Edits to a minibinder for a CBS domain-containing protein

The target is a CBS domain-containing protein from Actinomycetes.

Target sequence: MDGACRWYPLVTRSSTEERQVVRQVREVMTDQPLGVGPGTTVQQVATVMRDENIRAVLVLEGSRLRGLVTDRDLTVRILADGGDVTGRTVAEACGSELVTVAPDDDVDRAVHLMRSKELRRLPVVDDGQPVGIIALGDLVAERDPASAPGRTGAADPGA

Starting binder sequence: SRKERNRLQVLARMKYMKETAKKLGFKSVPEMLRDMVRRAKREGKDYIVVVVNRGGATVYQIDSIEDVENALQ

Backbone model:
Amino acid sequence: MDGACRWYPLVTRSSTEERQVVRQVREVMTDQPLGVGPGTTVQQVATVMRDENIRAVLVLEGSRLRGLVTDRDLTVRILADGGDVTGRTVAEACGSELVTVAPDDDVDRAVHLMRSKELRRLPVVDDGQPVGIIALGDLVAERDPASAPGRTGAADPGA
Amino acid sequence: SRKERNRLQVLARMKYMKETAKKLGFKSVPEMLRDMVRRAKREGKDYIVVVVNRGGATVYQIDSIEDVENALQ
């Protein structure tokens, strides 16, 4: 079985007569992202994630994007260290490398970056402005159901 | 639909923007949002950022101009 790029075929339609085009990141990203400052405590971030029913936040310092932090990052980078987490900040949960995509990028480019960098989510940035978050799970969920995600289309049990 | 979900999300979040609107001198959240959209358009931007305080945290809500305008119709 060839495992490369088998997650889904990219199909866009505006009518039955139009040719399909490659989907852009803006079409499949999670928009309306929330940001927090780097000094926000991990407890506050976890509370925001719970209350807003979101799994990722942007970390913003003024207008500058510092990173993206997920609930998984809080578990792996903070809780796994053990000890007292009181006062620890979201900045401590950021990864060392900031990788982003643009809203006009092809989805295939975002998939390639996530695979090569071993990331499951990327910030989407337009001319310095964070505008969304793209995730591999969102790519599957945003696909046209008629185009089926391939022969393994089984749901993730963890969802 | 995604557009309808986004519109409703902007509407639902407006209650958390009332303090920000007061601090900036606006009579209402819709007035503040219209002003922010107008300024962002003059700068060639498609998004606005609203700063709110939620549960003691400073939160930056980032919304597209399209979503905001749909909510203010």

All structures and effects on binding here are computed predictions, not measurements.

1. Q: Is R54N predicted to bind worse than the parent (the best design so far, here the starting binder)? A: Yes, far worse. Arg54, on the binder's first strand, forms a salt bridge with target Glu52. Asparagine is shorter and uncharged, so it cannot replace that bridge, and the variant has no reliable docked position.

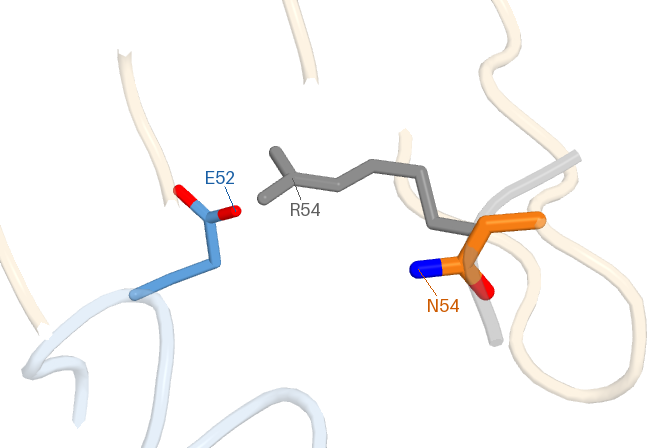
R54N near target Glu52, laid onto the parent's pose, with the old side chain gray, the new one orange and target residues blue. Only one of the repeated predictions is pictured each time, with dashes for its possible hydrogen bonds; the discussion ignores those that don't recur across predictions.

2. Q: What is the expected binding outcome of Y60E? A: Probably much diminished binding. Tyr60, on the binder's second strand, pairs its backbone with target Gly35 and packs against Gly35, Val36 and Leu60. Glutamate leaves the placement uncertain, perhaps because it puts a charge on this nonpolar patch.

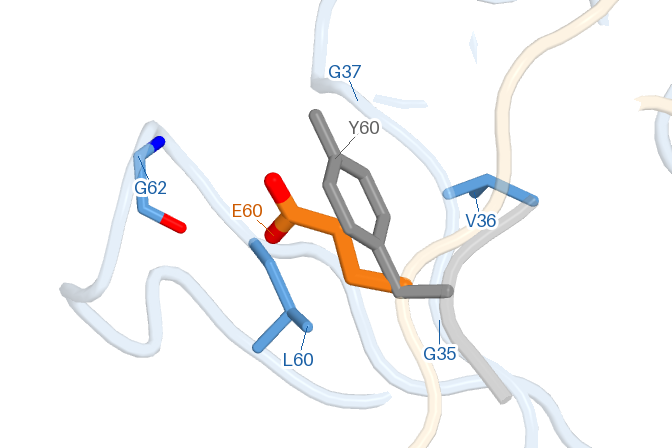
Y60E on the parent's pose, near target Gly35, Val36 and Leu60.

3. Q: Does I62Y strengthen the binder's predicted hold on the target? A: No, it gets far weaker. Ile62, on the same strand, makes a backbone hydrogen bond with target Pro33 and rests against Pro33 and Pro130. No convincing complex emerges with tyrosine, whose ring may be too large for the space.

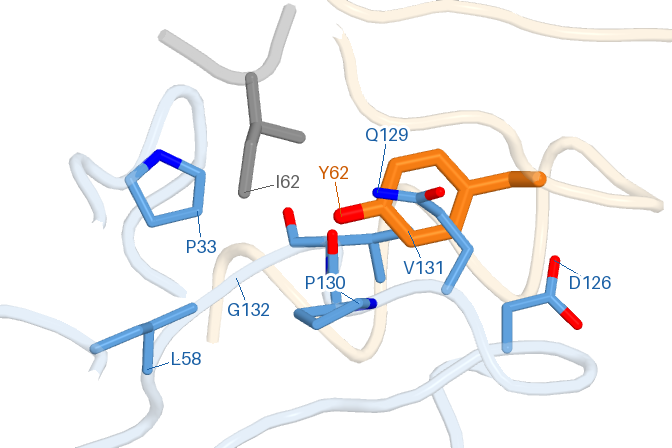
I62Y on the parent's pose, near target Pro33 and Pro130.

4. Q: Is R54K expected to harm or help the complex? A: It is predicted to be very harmful. Lysine keeps the positive charge, yet this variant also fails to dock convincingly. The bridge to target Glu52 may depend on arginine's reach and its broad, hydrogen-bonding tip.

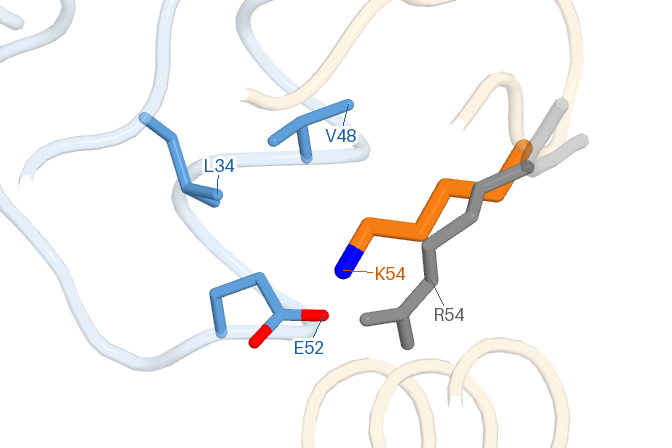
R54K on the parent's pose, near target Leu34, Val48 and Glu52.

5. Q: What happens to predicted affinity when Q9E is introduced? A: It falls sharply. Gln9, on the binder's first helix, only grazes target Gln32, yet glutamate leaves no dependable pose. So light a contact explains little, though the new charge may be repelled by target Asp31.

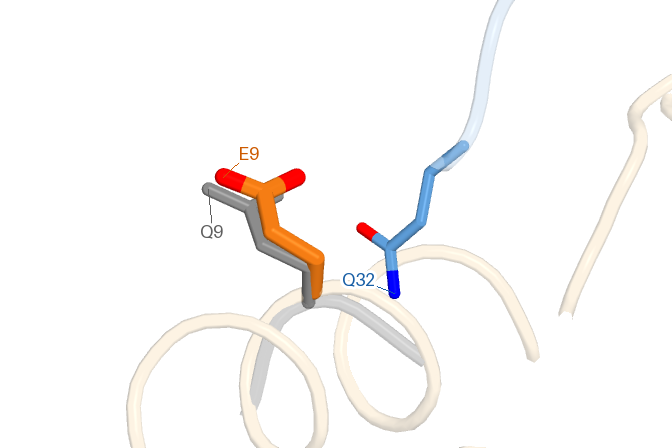
Q9E on the parent's pose, near target Gln32.

6. Q: Is A57P predicted to bind worse than the parent? A: Yes, much worse. Ala57, on the binder's second strand, sits against target Gln44. With proline the docking becomes uncertain, plausibly because its rigid ring and missing backbone NH distort the strand.

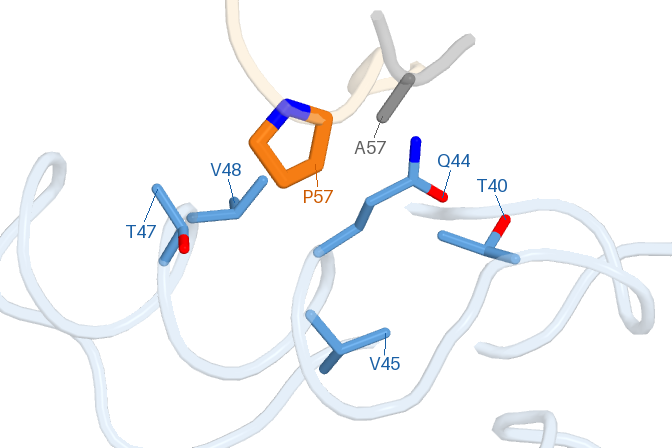
A57P on the parent's pose, near target Thr40, Gln44 and Val48.

7. Q: What is the expected binding outcome of A57D? A: Probably greatly diminished binding. A carboxylate replaces the methyl group that touches target Gln44, and no clear pose results. Partly burying a charge here is likely to be costly.

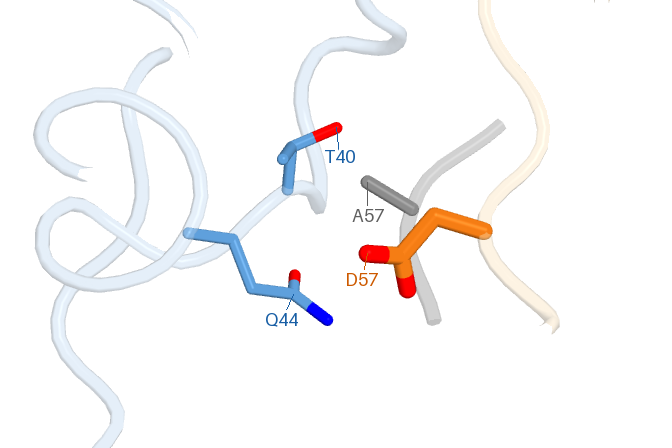
A57D on the parent's pose, near target Thr40 and Gln44.

8. Q: Does N6W strengthen the predicted hold on the target? A: No, it gets much weaker. Asn6, on the binder's first helix, hydrogen-bonds to target Asp31 and, through the backbone, to Gln32, which it also lies against. Tryptophan gives no trustworthy placement and may be too bulky for this polar spot.

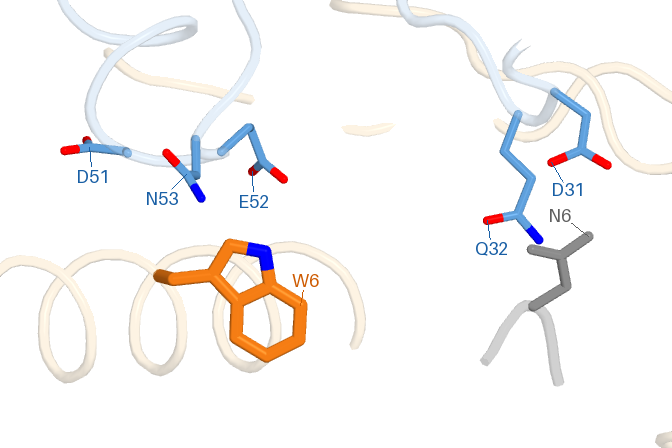
N6W on the parent's pose, near target Asp31 and Gln32.

9. Q: Is Y47W expected to harm or help the complex? A: It is predicted to help greatly. Tyr47, on the binder's first strand, touches target Gln129 and Val131, while Trp47 keeps only Gln129. Binder Gln9 now packs against and hydrogen-bonds to target Gln32, and the backbone bond to target Gln44 passes from binder Gly56 to Gly55. Binder Val59 loses target Leu34, and binder Ile62 loses its bond to target Pro33. These trades do not clearly explain the gain, though the larger ring may seat the binder better. This variant becomes the parent.

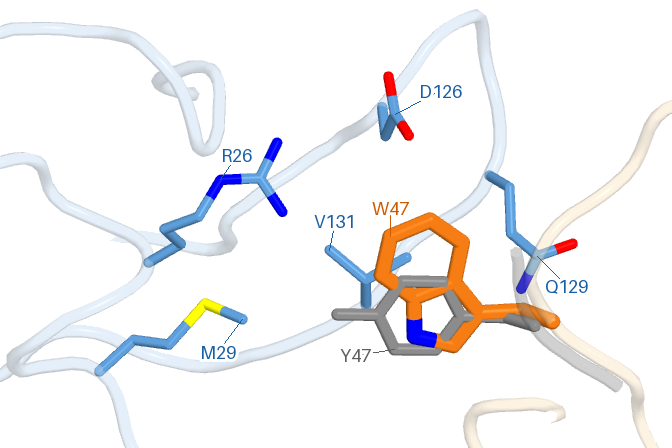
Y47W near target Gln129 and Val131.

10. Q: What happens to predicted affinity when Y16K is introduced? A: It falls steeply. Tyr16, on the binder's first helix, just brushes target Glu52, whereas Lys16 forms a salt bridge with it. Binder Ile62 regains its backbone bond, but binder Gln9 and Gly55 lose their hydrogen bonds, and binder Asp67 approaches the like-charged target Asp31. These costs, or the loss of the ring, apparently outweigh the new bridge.

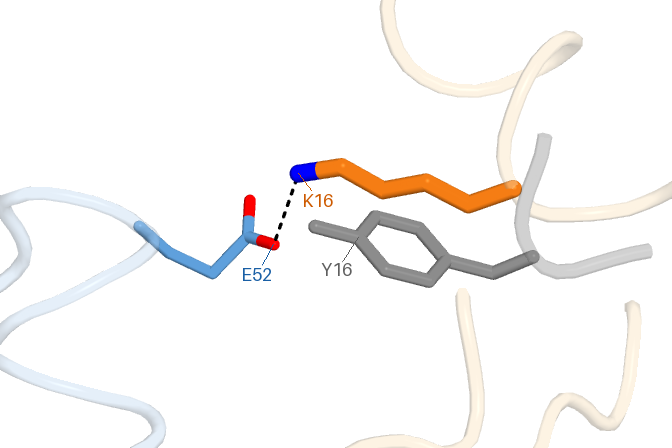
Y16K near target Glu52.

11. Q: Is R2N predicted to bind worse than the parent? A: Yes, far worse. Arg2, at the start of the binder's first helix, hydrogen-bonds to the backbone of target Arg26, Glu27 and Met29 and forms a salt bridge with Asp31. Asn2 makes no lasting contact. Binder Ile62 recovers its backbone bond, but binder Asp67 again nears target Asp31, and that repulsion may contribute.

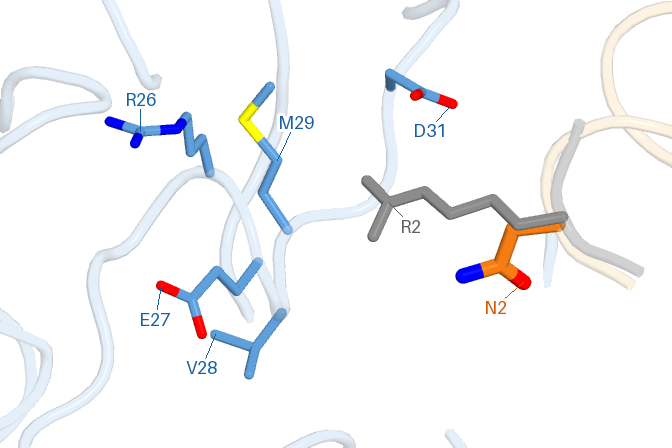
R2N near target Arg26, Glu27, Met29 and Asp31.

12. Q: What is the expected binding outcome of A57V? A: Probably unchanged binding. Valine sits against target Gln44 as alanine does. Binder Val59 regains target Leu34, while binder Gly55 loses its bond to Gln44. Unlike proline or aspartate, a small nonpolar residue suited to strands seems acceptable here. The parent keeps Ala57.

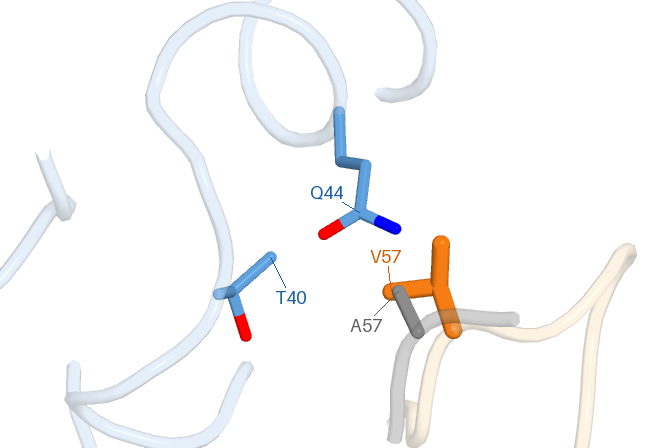
A57V near target Thr40 and Gln44.

13. Q: Does Y60F strengthen the predicted hold on the target? A: No, it gets far weaker. In this parent, Tyr60 adds a hydrogen bond to the backbone of target Gly62 to its contacts with target Gly35, Val36 and Leu60. Phe60 keeps only Leu60, and the binder shifts, parting its Gln9 from target Gln32 and its Arg2 from target Arg26. Since glutamate also fares badly, the position seems to need both ring and hydroxyl.

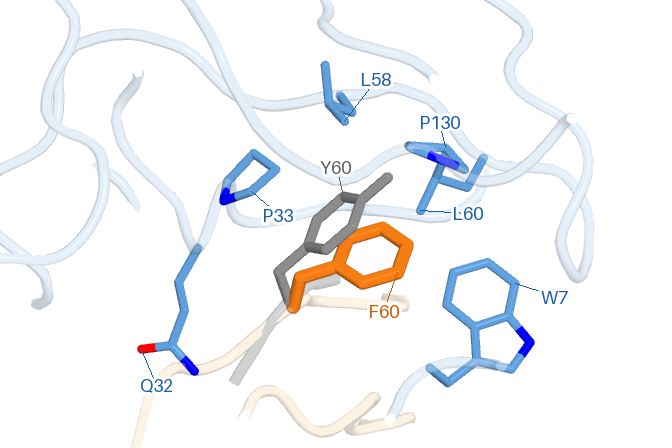
Y60F near target Pro33, Leu58 and Leu60, with the old binder laid onto the new pose.

14. Q: Is N6Q expected to harm or help the complex? A: It is predicted to be very harmful. Gln6 keeps asparagine's contacts with target Asp31 and Gln32 and adds packing against Asp31, so its own contacts do not explain the drop. Binder Asp67 gains a hydrogen bond to Gln32 but also nears Asp31. Together with N6W, this suggests there is little room for a larger side chain.

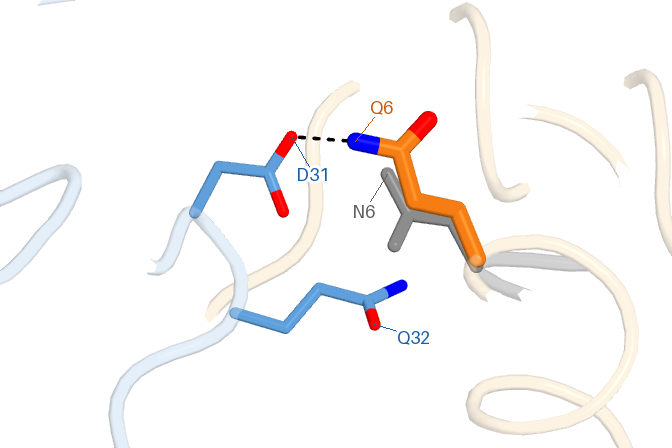
N6Q near target Asp31 and Gln32.

15. Q: What happens to predicted affinity when Q61R is introduced? A: It falls a long way. On the binder's second strand, both Gln61 and Arg61 lie against target Leu34, but arginine brings a charge to that nonpolar neighbor without gaining a salt bridge. Binder Gln9 also loses its bond to target Gln32, and binder Asp67 nears target Asp31. Any of these may contribute.

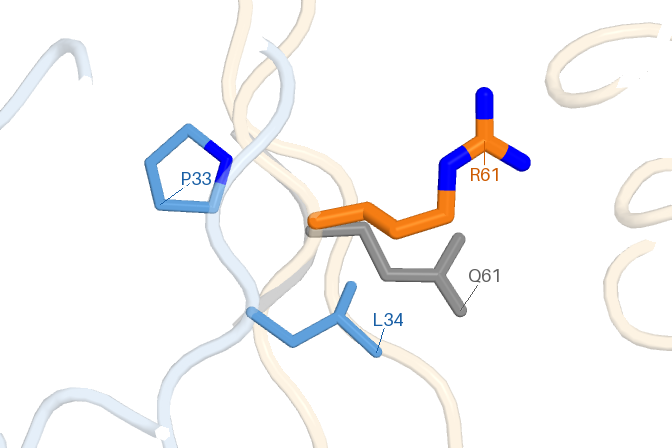
Q61R near target Pro33 and Leu34.

16. Q: Is D63Y predicted to bind worse than the parent? A: No, it binds better. Asp63, on the binder's second strand, hydrogen-bonds to target Gln32, whereas Tyr63 packs against it and binder Asp67 supplies a hydrogen bond instead. Binder Val59 and Ile62 regain their links to target Leu34 and Pro33, and binder Asp46 moves away from target Asp126, though binder Gln9 loses some packing. Trading an acid for a ring plausibly suits this acidic surface. This variant becomes the parent.

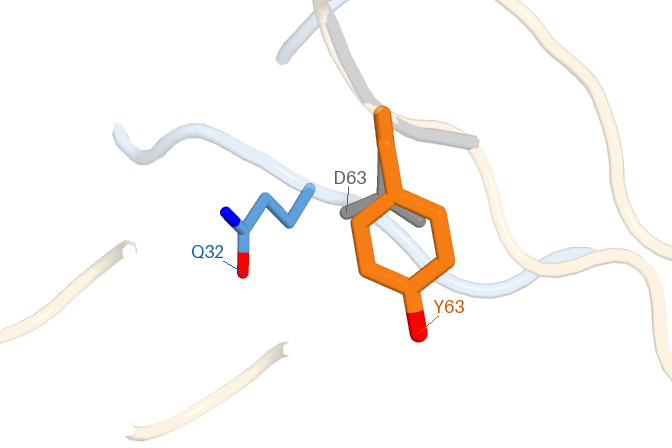
D63Y near target Gln32.

17. Q: What is the expected binding outcome of R13L? A: Probably diminished binding. Arg13, on the binder's first helix, hydrogen-bonds to the backbone of target Gln32, lies along Leu34 and forms a salt bridge with Glu52. Leucine only skims the last two and can make neither polar link. Binder Val59 and Ile62 lose their regained contacts, binder Gln9 trades its hydrogen bond for packing, and binder Asp46 returns toward target Asp126.

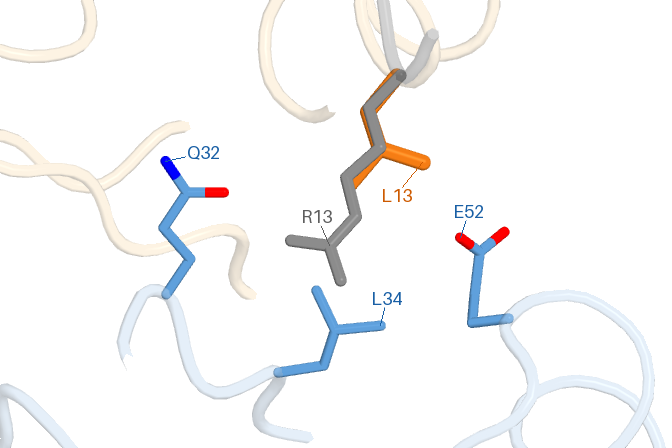
R13L near target Gln32, Leu34 and Glu52.

18. Q: Does R13W strengthen the predicted hold on the target? A: No, it gets weaker. Trp13 packs against target Leu34 and Glu52 and hydrogen-bonds to Glu52, but the salt bridge and the bond to target Gln32 are gone. The changes elsewhere match those with leucine. Packing apparently cannot replace arginine's charge and reach.

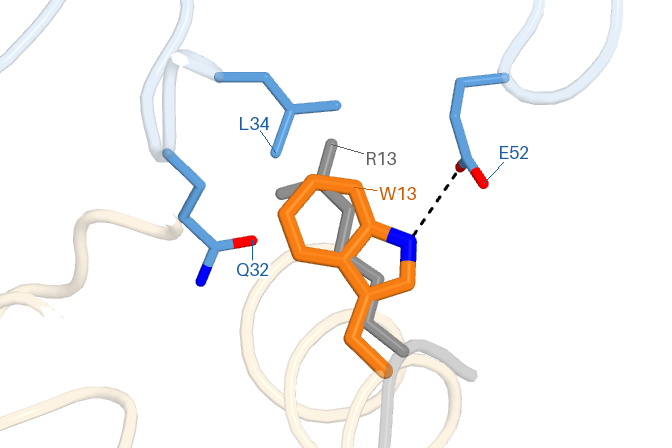
R13W near target Gln32, Leu34 and Glu52.

19. Q: Is R2I expected to harm or help the complex? A: Neither, as it is predicted to be roughly neutral. Ile2 gives up arginine's backbone bonds and salt bridge and scarcely reaches target Glu27 and Asp31. R2N loses the same bonds and fares far worse, so these contacts do not explain the difference. Isoleucine may suit the helix better, or this parent, which carries Tyr63, may be more forgiving. The parent keeps Arg2.

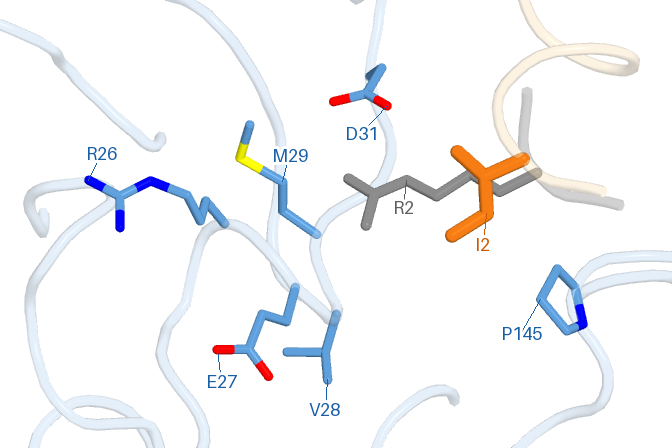
R2I near target Glu27 and Asp31.

The best design overall is Y47W+D63Y. It is predicted to bind far better than the starting binder, with a confidently modelled interface.

Final binder sequence: SRKERNRLQVLARMKYMKETAKKLGFKSVPEMLRDMVRRAKREGKDWIVVVVNRGGATVYQIYSIEDVENALQ

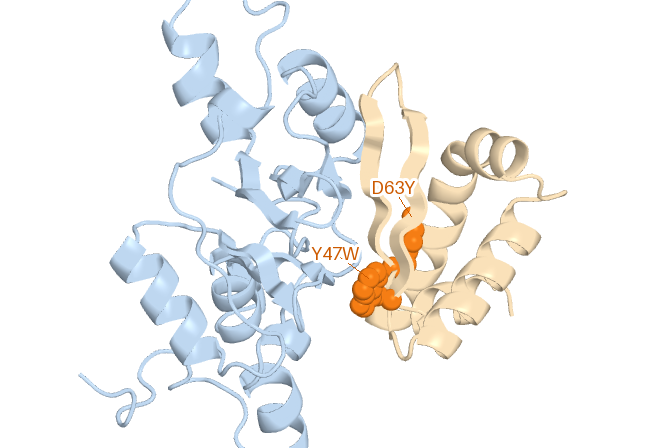
The final complex, with the target pale blue, the binder pale orange and the side chains that differ from the start as orange spheres.

The predictions favor a binder whose second strand lies along target Pro33 to Val36. On that strand they favor Tyr60, with both ring and hydroxyl, Ile62 against the target's prolines, the neutral Gln61 beside target Leu34, and alanine or valine at 57 against target Gln44. Large aromatic rings are favored at two binder positions: Trp47 against target Gln129 and Tyr63 against target Gln32.

For the polar contacts, the predictions favor binder Arg13 and Arg54 paired with target Glu52, and the neutral amides of binder Asn6 and Gln9 at the target's Asp31–Gln32 loop. Binder Arg2 also reaches Asp31, though isoleucine does about as well in the final design.

They disfavor acids at binder positions 9, 57 and 60, proline at 57, larger side chains at 6 and 62, asparagine at 2 or 54, and changes that bring binder Asp67 near target Asp31. Although the target surface is acidic, a positive charge is not enough: lysine at 16 or 54 and arginine at 61 all sharply weaken predicted binding.